Mutating a nanobody against a thioredoxin-like protein

A glutamine in one of the target's helices lies at the heart of this site, met by both the framework and the loops of a nanobody. The target is the thioredoxin-like negative regulator of GroEL from Roseateles, or possibly one domain of it. All structures and binding outcomes here are computed predictions, not assay measurements.

Target: MKKSLNPVASWAVLALLALHLAPSAARAQTPVAAASAPVLKPVYNEQADARADLNQALSVANAQHKNVLVVFGANWCGDCRALDRKMSEGQLAAHVTKRLLVLKVDVGRFNRNTDLAAQMGVSLKKGIPAVAVLKSDGEVLRASNGGELADARNMGDEAVLKVLEGLHGKP

Starting nanobody: QVQLQESGGGLVQAGGSLRLSCAASGNIFRIYNMGWYRQAPGKEREFVAAITRRGNTNYADSVKGRFTISRDNAKNTVYLQMNSLKPEDTAVYYCASGYGKYWGQGTQVTVSS

Numbering runs sequentially along each chain, not by an antibody scheme. Every mutation is in the nanobody, and each variant is compared with the working design, the best so far.

1. Q: Gly100 in CDR3 grazes the target's Arg51 and Asn55. Does G100Y affect predicted binding? A: It seems to: predicted binding weakens sharply, and no reliable pose emerges. The position may need glycine's tiny size or its flexible backbone.

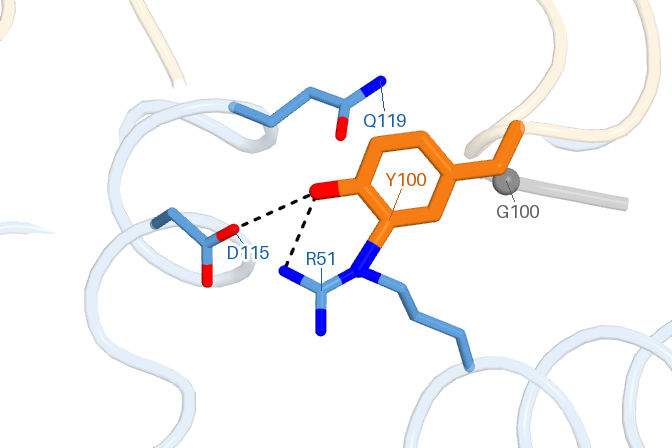
G100Y near target Arg51, Asp115 and Gln119, with the old side chain gray, the new one orange and target residues blue. Throughout, dashed lines are the polar contacts of just the one model drawn; the text counts only contacts that most of the models share.

2. Q: Tyr99 in CDR3 nestles among the target's Leu54, Leu58, Leu116, Gln119, Met120, Leu134 and Gly138. It hydrogen-bonds to the Gly138 backbone and, through its own backbone, to Arg51. If my budget covers only predicted improvements, does Y99K qualify? A: It doesn't; predicted binding falls steeply, with no dependable pose. A charged, flexible chain probably cannot replace an aromatic ring in this largely hydrophobic pocket.

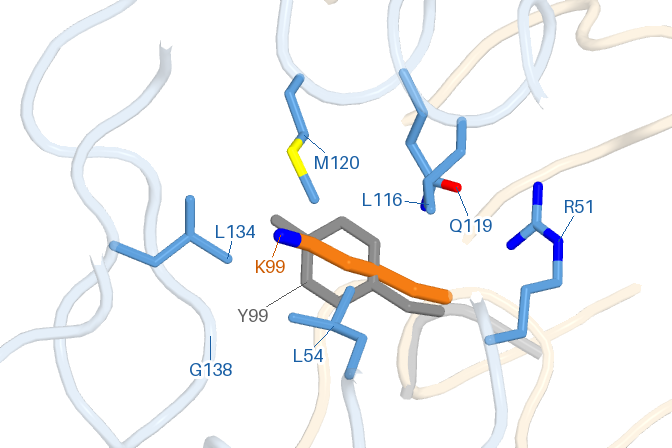
Y99K laid onto the earlier pose, among target residues including Leu54, Leu116, Met120 and Leu134.

3. Q: Y99Q puts a neutral amide in place of the same pocket-filling tyrosine. A colleague and I disagree: is it predicted to bind more poorly or more strongly? A: Far more poorly, and the model cannot settle on a pose. Since a neutral replacement also fails, the lost ring is probably the main problem.

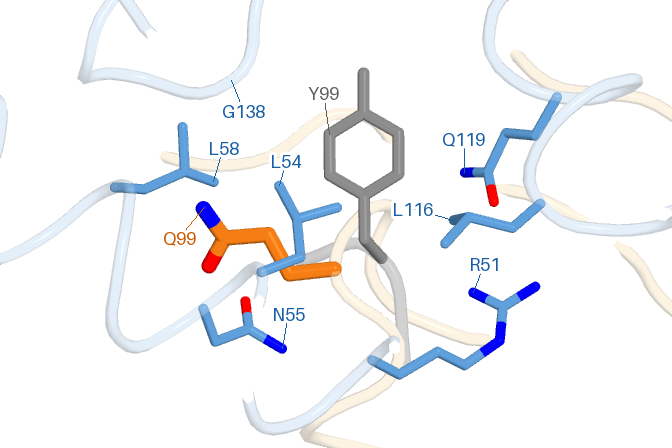
Y99Q laid onto the earlier pose, near target residues including Leu54, Leu58, Leu116 and Gln119.

4. Q: Lys101 in CDR3 rests against the target's Asn55. Does K101E retain less predicted affinity, as much, or more? A: It holds more and becomes the working design. Glu101 still rests on Asn55. The nanobody's Gly98 shifts its backbone hydrogen bond from Asn55 to target Gln119, and its Tyr37 loses contact with target Arg51. Removing a positive charge from the neighborhood of Arg51 may be what helps.

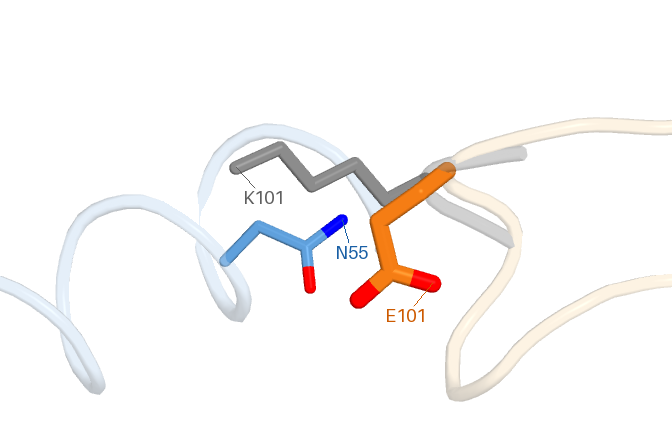
K101E beside target Asn55.

5. Q: Arg54 in CDR2 forms a salt bridge with the target's Glu139. Is R54G worth synthesizing for tighter binding? A: No, it is predicted to bind far worse and has no trustworthy pose. At this stage the design may depend on that bridge to steady CDR2.

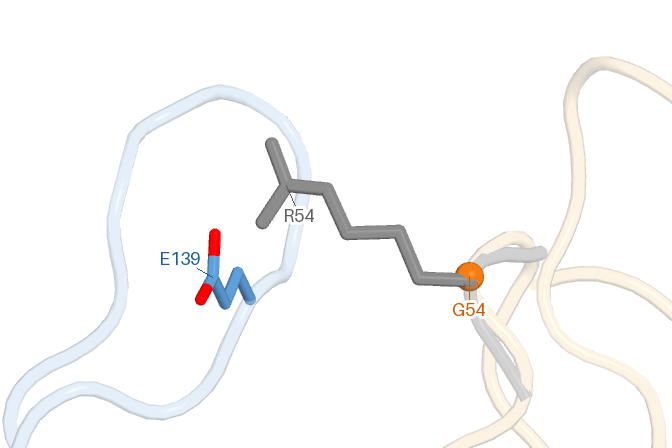
R54G laid onto the earlier pose, near target Glu139.

6. Q: The backbone of Gly98 in CDR3 hydrogen-bonds to the target's Gln119. How does G98N alter the modelled interaction? A: It is enhanced, and G98N joins K101E in the working design. The backbone bond returns to target Asn55. The nanobody's Tyr32 now hydrogen-bonds to Asn55 and lies against target Leu58 and Asp137, while Tyr99 gives up Leu58. Asparagine may shape the loop so that Tyr32 can join the interface.

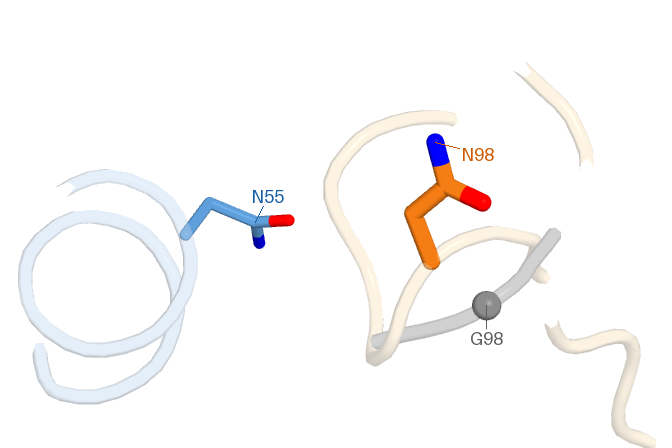
G98N beside target Asn55.

7. Q: Phe29 in CDR1 makes no lasting contact with the target. Does F29R affect predicted binding? A: It seems to: predicted binding improves, and the working design now carries F29R, G98N and K101E. Arg29 makes no lasting contact either, so the interface contacts do not explain the gain.

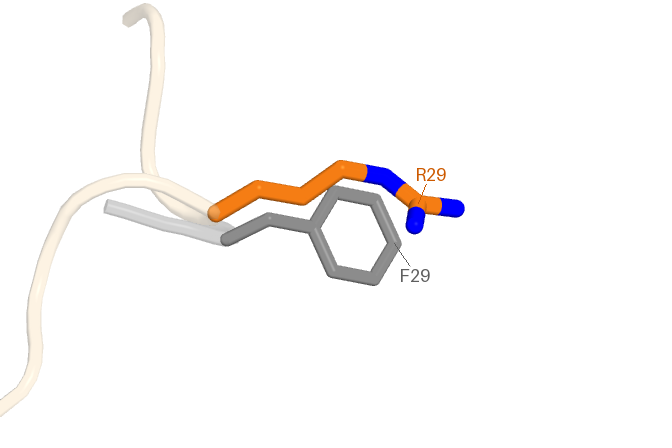
F29R, with no target residue close enough to draw.

8. Q: Asn58 in CDR2 hydrogen-bonds to the backbone of the target's Gln119. Does N58M earn a place in a budget reserved for improvements? A: It doesn't; predicted binding is flat, so Asn58 stays. Methionine lies against target Gln119 and Gly121, and that packing may roughly offset the lost hydrogen bond.

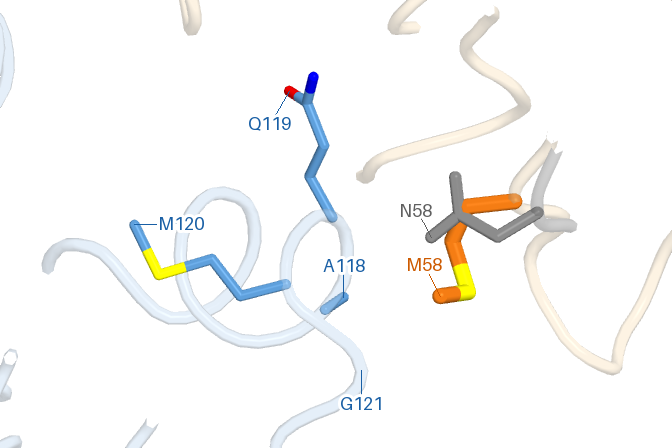
N58M beside target Ala118, Gln119, Met120 and Gly121.

9. Q: Ala50 in CDR2 sits against the target's Gln119. In your opinion, is A50E predicted to bind more poorly or more strongly? A: Much more poorly, with no convincing pose. A longer, charged side chain probably crowds Gln119 in a spot where a methyl group fits.

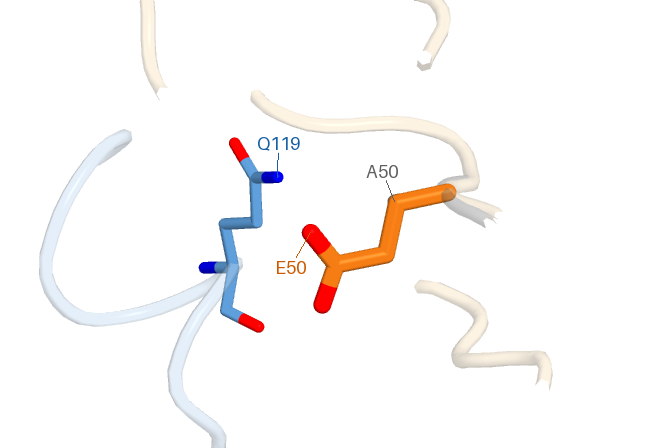
A50E laid onto the earlier pose, near target Gln119.

10. Q: Asn56 in CDR2 hydrogen-bonds to the target's Glu139. How much predicted affinity does N56Y retain? A: Less than the working design. Tyrosine leans on Glu139 without the hydrogen bond. The nanobody's Thr52 also loses its bond and packing there, and its Arg54 loses its packing. The large ring seems to disturb the whole polar cluster around this glutamate.

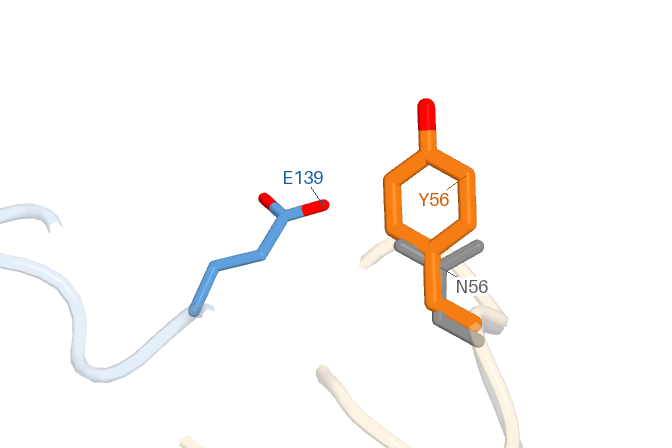
N56Y beside target Glu139.

11. Q: In the current working design, Arg54 forms salt bridges with the target's Asp137 and Glu139, packs against Glu139 and Lys135, and sits near the positive charge of that lysine. Is R54G worth synthesizing in this setting? A: Probably not; predicted binding looks unchanged, and Arg54 stays. Glycine only brushes Glu139. The same mutation was very costly in variant 5, before G98N and F29R. Perhaps the added Tyr32 contacts now make the arginine dispensable, or repulsion from Lys135 offsets its bridges.

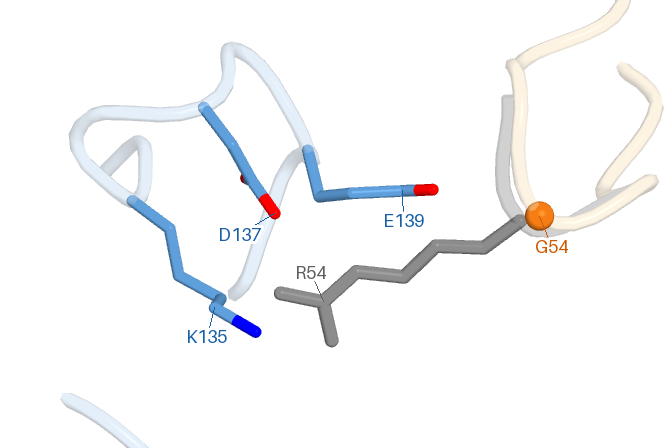
R54G near target Lys135, Asp137 and Glu139.

12. Q: Glu101 rests against the target's Asn55. How does E101Q alter the modelled interaction? A: It leaves it essentially unaltered, so Glu101 stays. Glutamine makes the same contact. This suggests that K101E helped by removing lysine rather than by adding a negative charge.

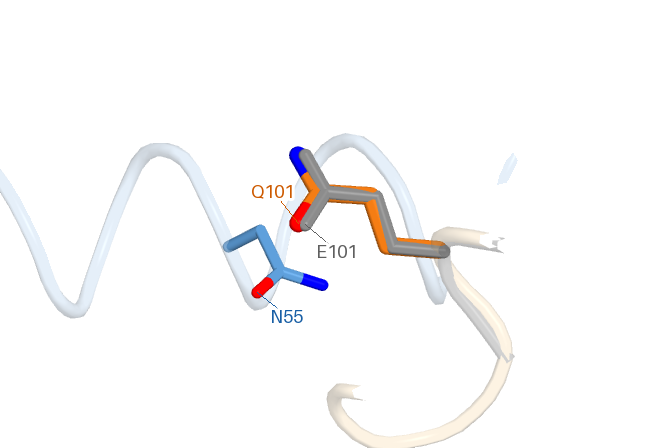
E101Q beside target Asn55.

13. Q: Thr52 in CDR2 touches and hydrogen-bonds to the target's Glu139. Does T52N affect predicted binding? A: It doesn't appear to, and Thr52 stays. Asparagine hardly reaches Glu139, while the nanobody's Asn56 loses its hydrogen bond there and its Arg54 its packing. Similar losses accompanied N56Y, so they probably do not explain that variant's decline on their own.

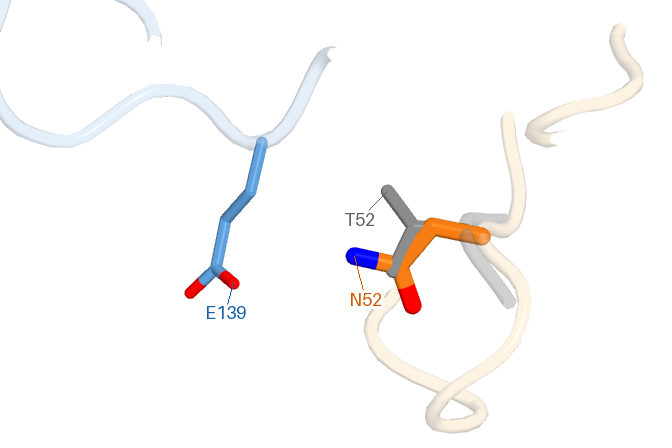
T52N near target Glu139.

14. Q: Gly100 now only skims the target's Arg51. With funds for improvements alone, does G100E qualify? A: It doesn't; predicted binding drops heavily, and no reliable pose is found. Glutamate could in principle pair with arginine, but a need for space or backbone freedom apparently outweighs that.

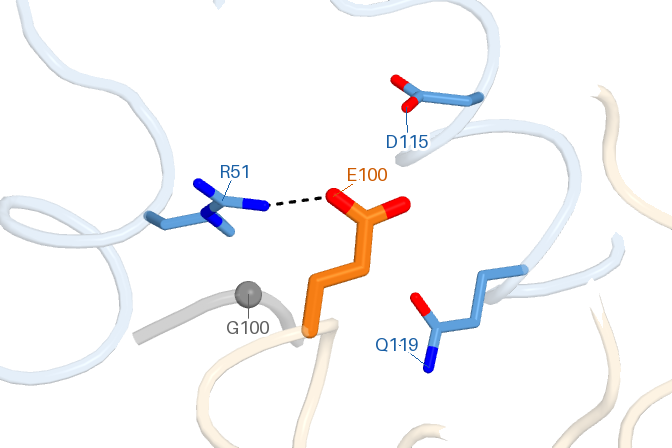
G100E near target Arg51, Asp115 and Gln119.

15. Q: The backbone of Asn98 hydrogen-bonds to the target's Asn55. My colleague asks whether N98H is predicted to bind more poorly or more strongly. What would you say? A: Far more poorly. Histidine loses the bond and only grazes target Asn55, Leu58 and Asp137. The nanobody's Tyr99 regains Leu58, but its Tyr32 loses its bond to Asn55 and its packing on Leu58 and Gly138. The ring probably displaces Tyr32.

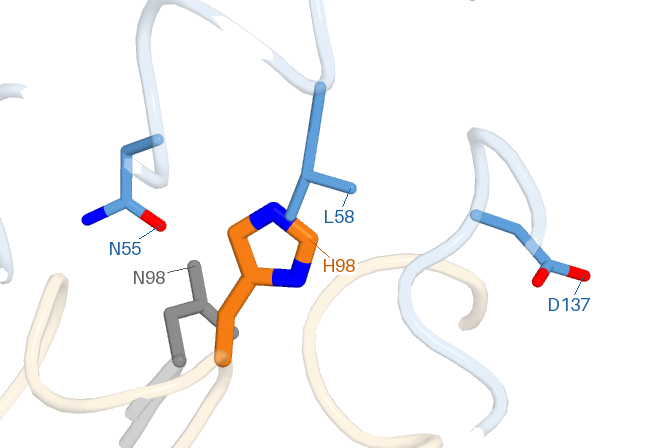
N98H near target Asn55, Leu58 and Asp137.

16. Q: G100S adds a small polar side chain to the glycine that skims the target's Arg51. Does it retain less predicted affinity, as much, or more? A: Far less. Serine hydrogen-bonds to Arg51 and packs against it, but the nanobody's Trp103 loses its contact with that arginine. With tyrosine, glutamate and serine all costly, the loop probably needs glycine itself, and a new hydrogen bond does not compensate.

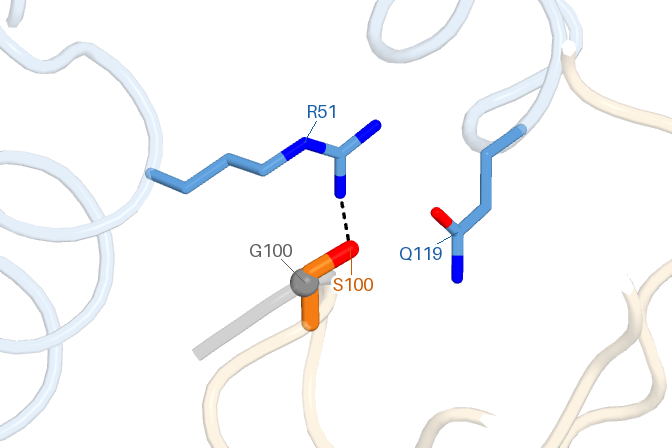
G100S near target Arg51 and Gln119.

17. Q: Asn56 still hydrogen-bonds to the target's Glu139. Is N56H worth synthesizing for tighter binding? A: Probably not; predicted binding is comparable, and Asn56 stays. Histidine keeps the bond. Being smaller than tyrosine, it seems to fit without upsetting its neighbors.

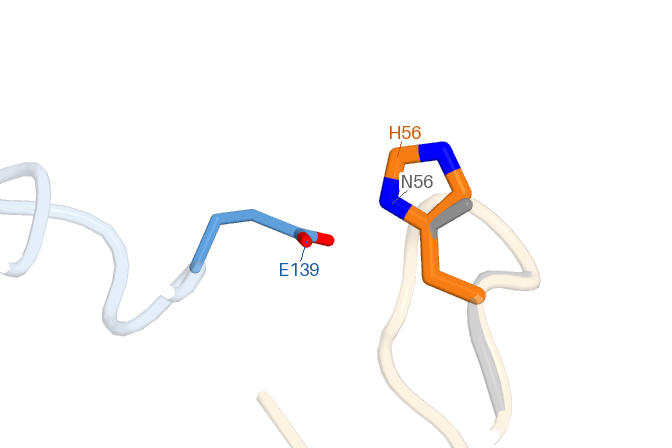
N56H beside target Glu139.

18. Q: Asn98 keeps its backbone hydrogen bond to the target's Asn55. How does N98P alter the modelled interaction? A: It is greatly diminished, leaving no credible pose. Proline lacks a backbone NH and restricts the chain, which probably distorts the loop right beside Tyr99.

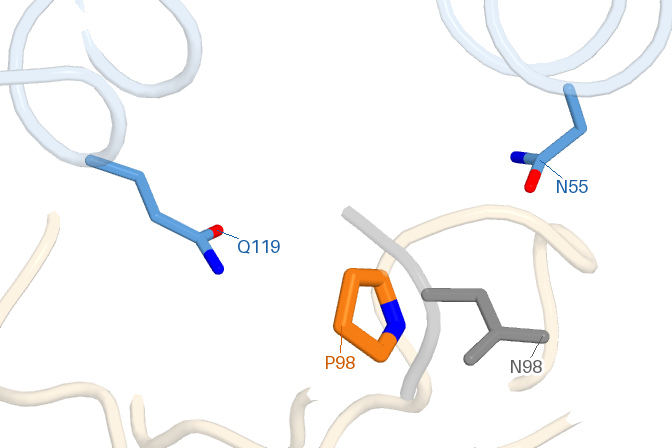
N98P laid onto the earlier pose, near target Asn55 and Gln119.

The best design overall is variant 7, carrying F29R, G98N and K101E. It is predicted to bind far better than the starting nanobody, and its interface is modelled with confidence.

Final nanobody: QVQLQESGGGLVQAGGSLRLSCAASGNIRRIYNMGWYRQAPGKEREFVAAITRRGNTNYADSVKGRFTISRDNAKNTVYLQMNSLKPEDTAVYYCASNYGEYWGQGTQVTVSS

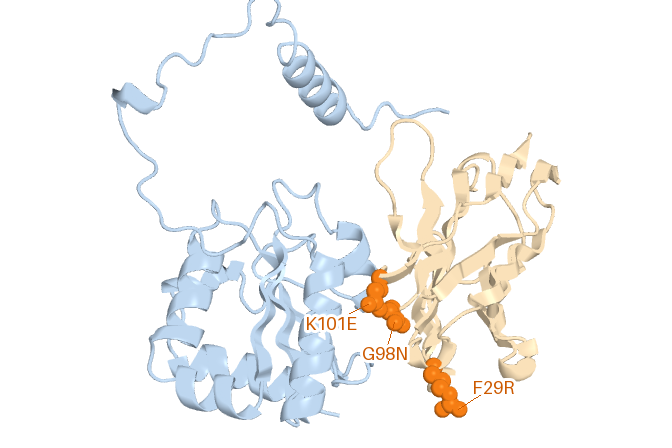
The final complex, with the target pale blue, the nanobody pale orange and side chains that differ from the start as orange spheres.

The predictions favor a nanobody anchored by CDR3. Tyr99 fills the pocket lined by the target's Leu54, Leu116, Met120 and Leu134, with glycine at 100 and asparagine at 98, which appears to let Tyr32 reach target Asn55 and Leu58. They prefer glutamate or glutamine to lysine at 101 and, for unclear reasons, arginine to phenylalanine at 29.

Around the target's Gln119, they favor a small Ala50 and accept asparagine or methionine at 58. The framework residues Tyr37, Arg45, Phe47 and Trp103 cover target Arg51, Asp115 and Gln119, though none was mutated. Near target Glu139 there is more freedom: threonine or asparagine at 52, and asparagine or histidine at 56. Arg54 is safer kept, since its removal is tolerated only in the later design.

The predictions warn against lysine or glutamine at 99, any side chain tried at 100, histidine or proline at 98, glutamate at 50 and tyrosine at 56.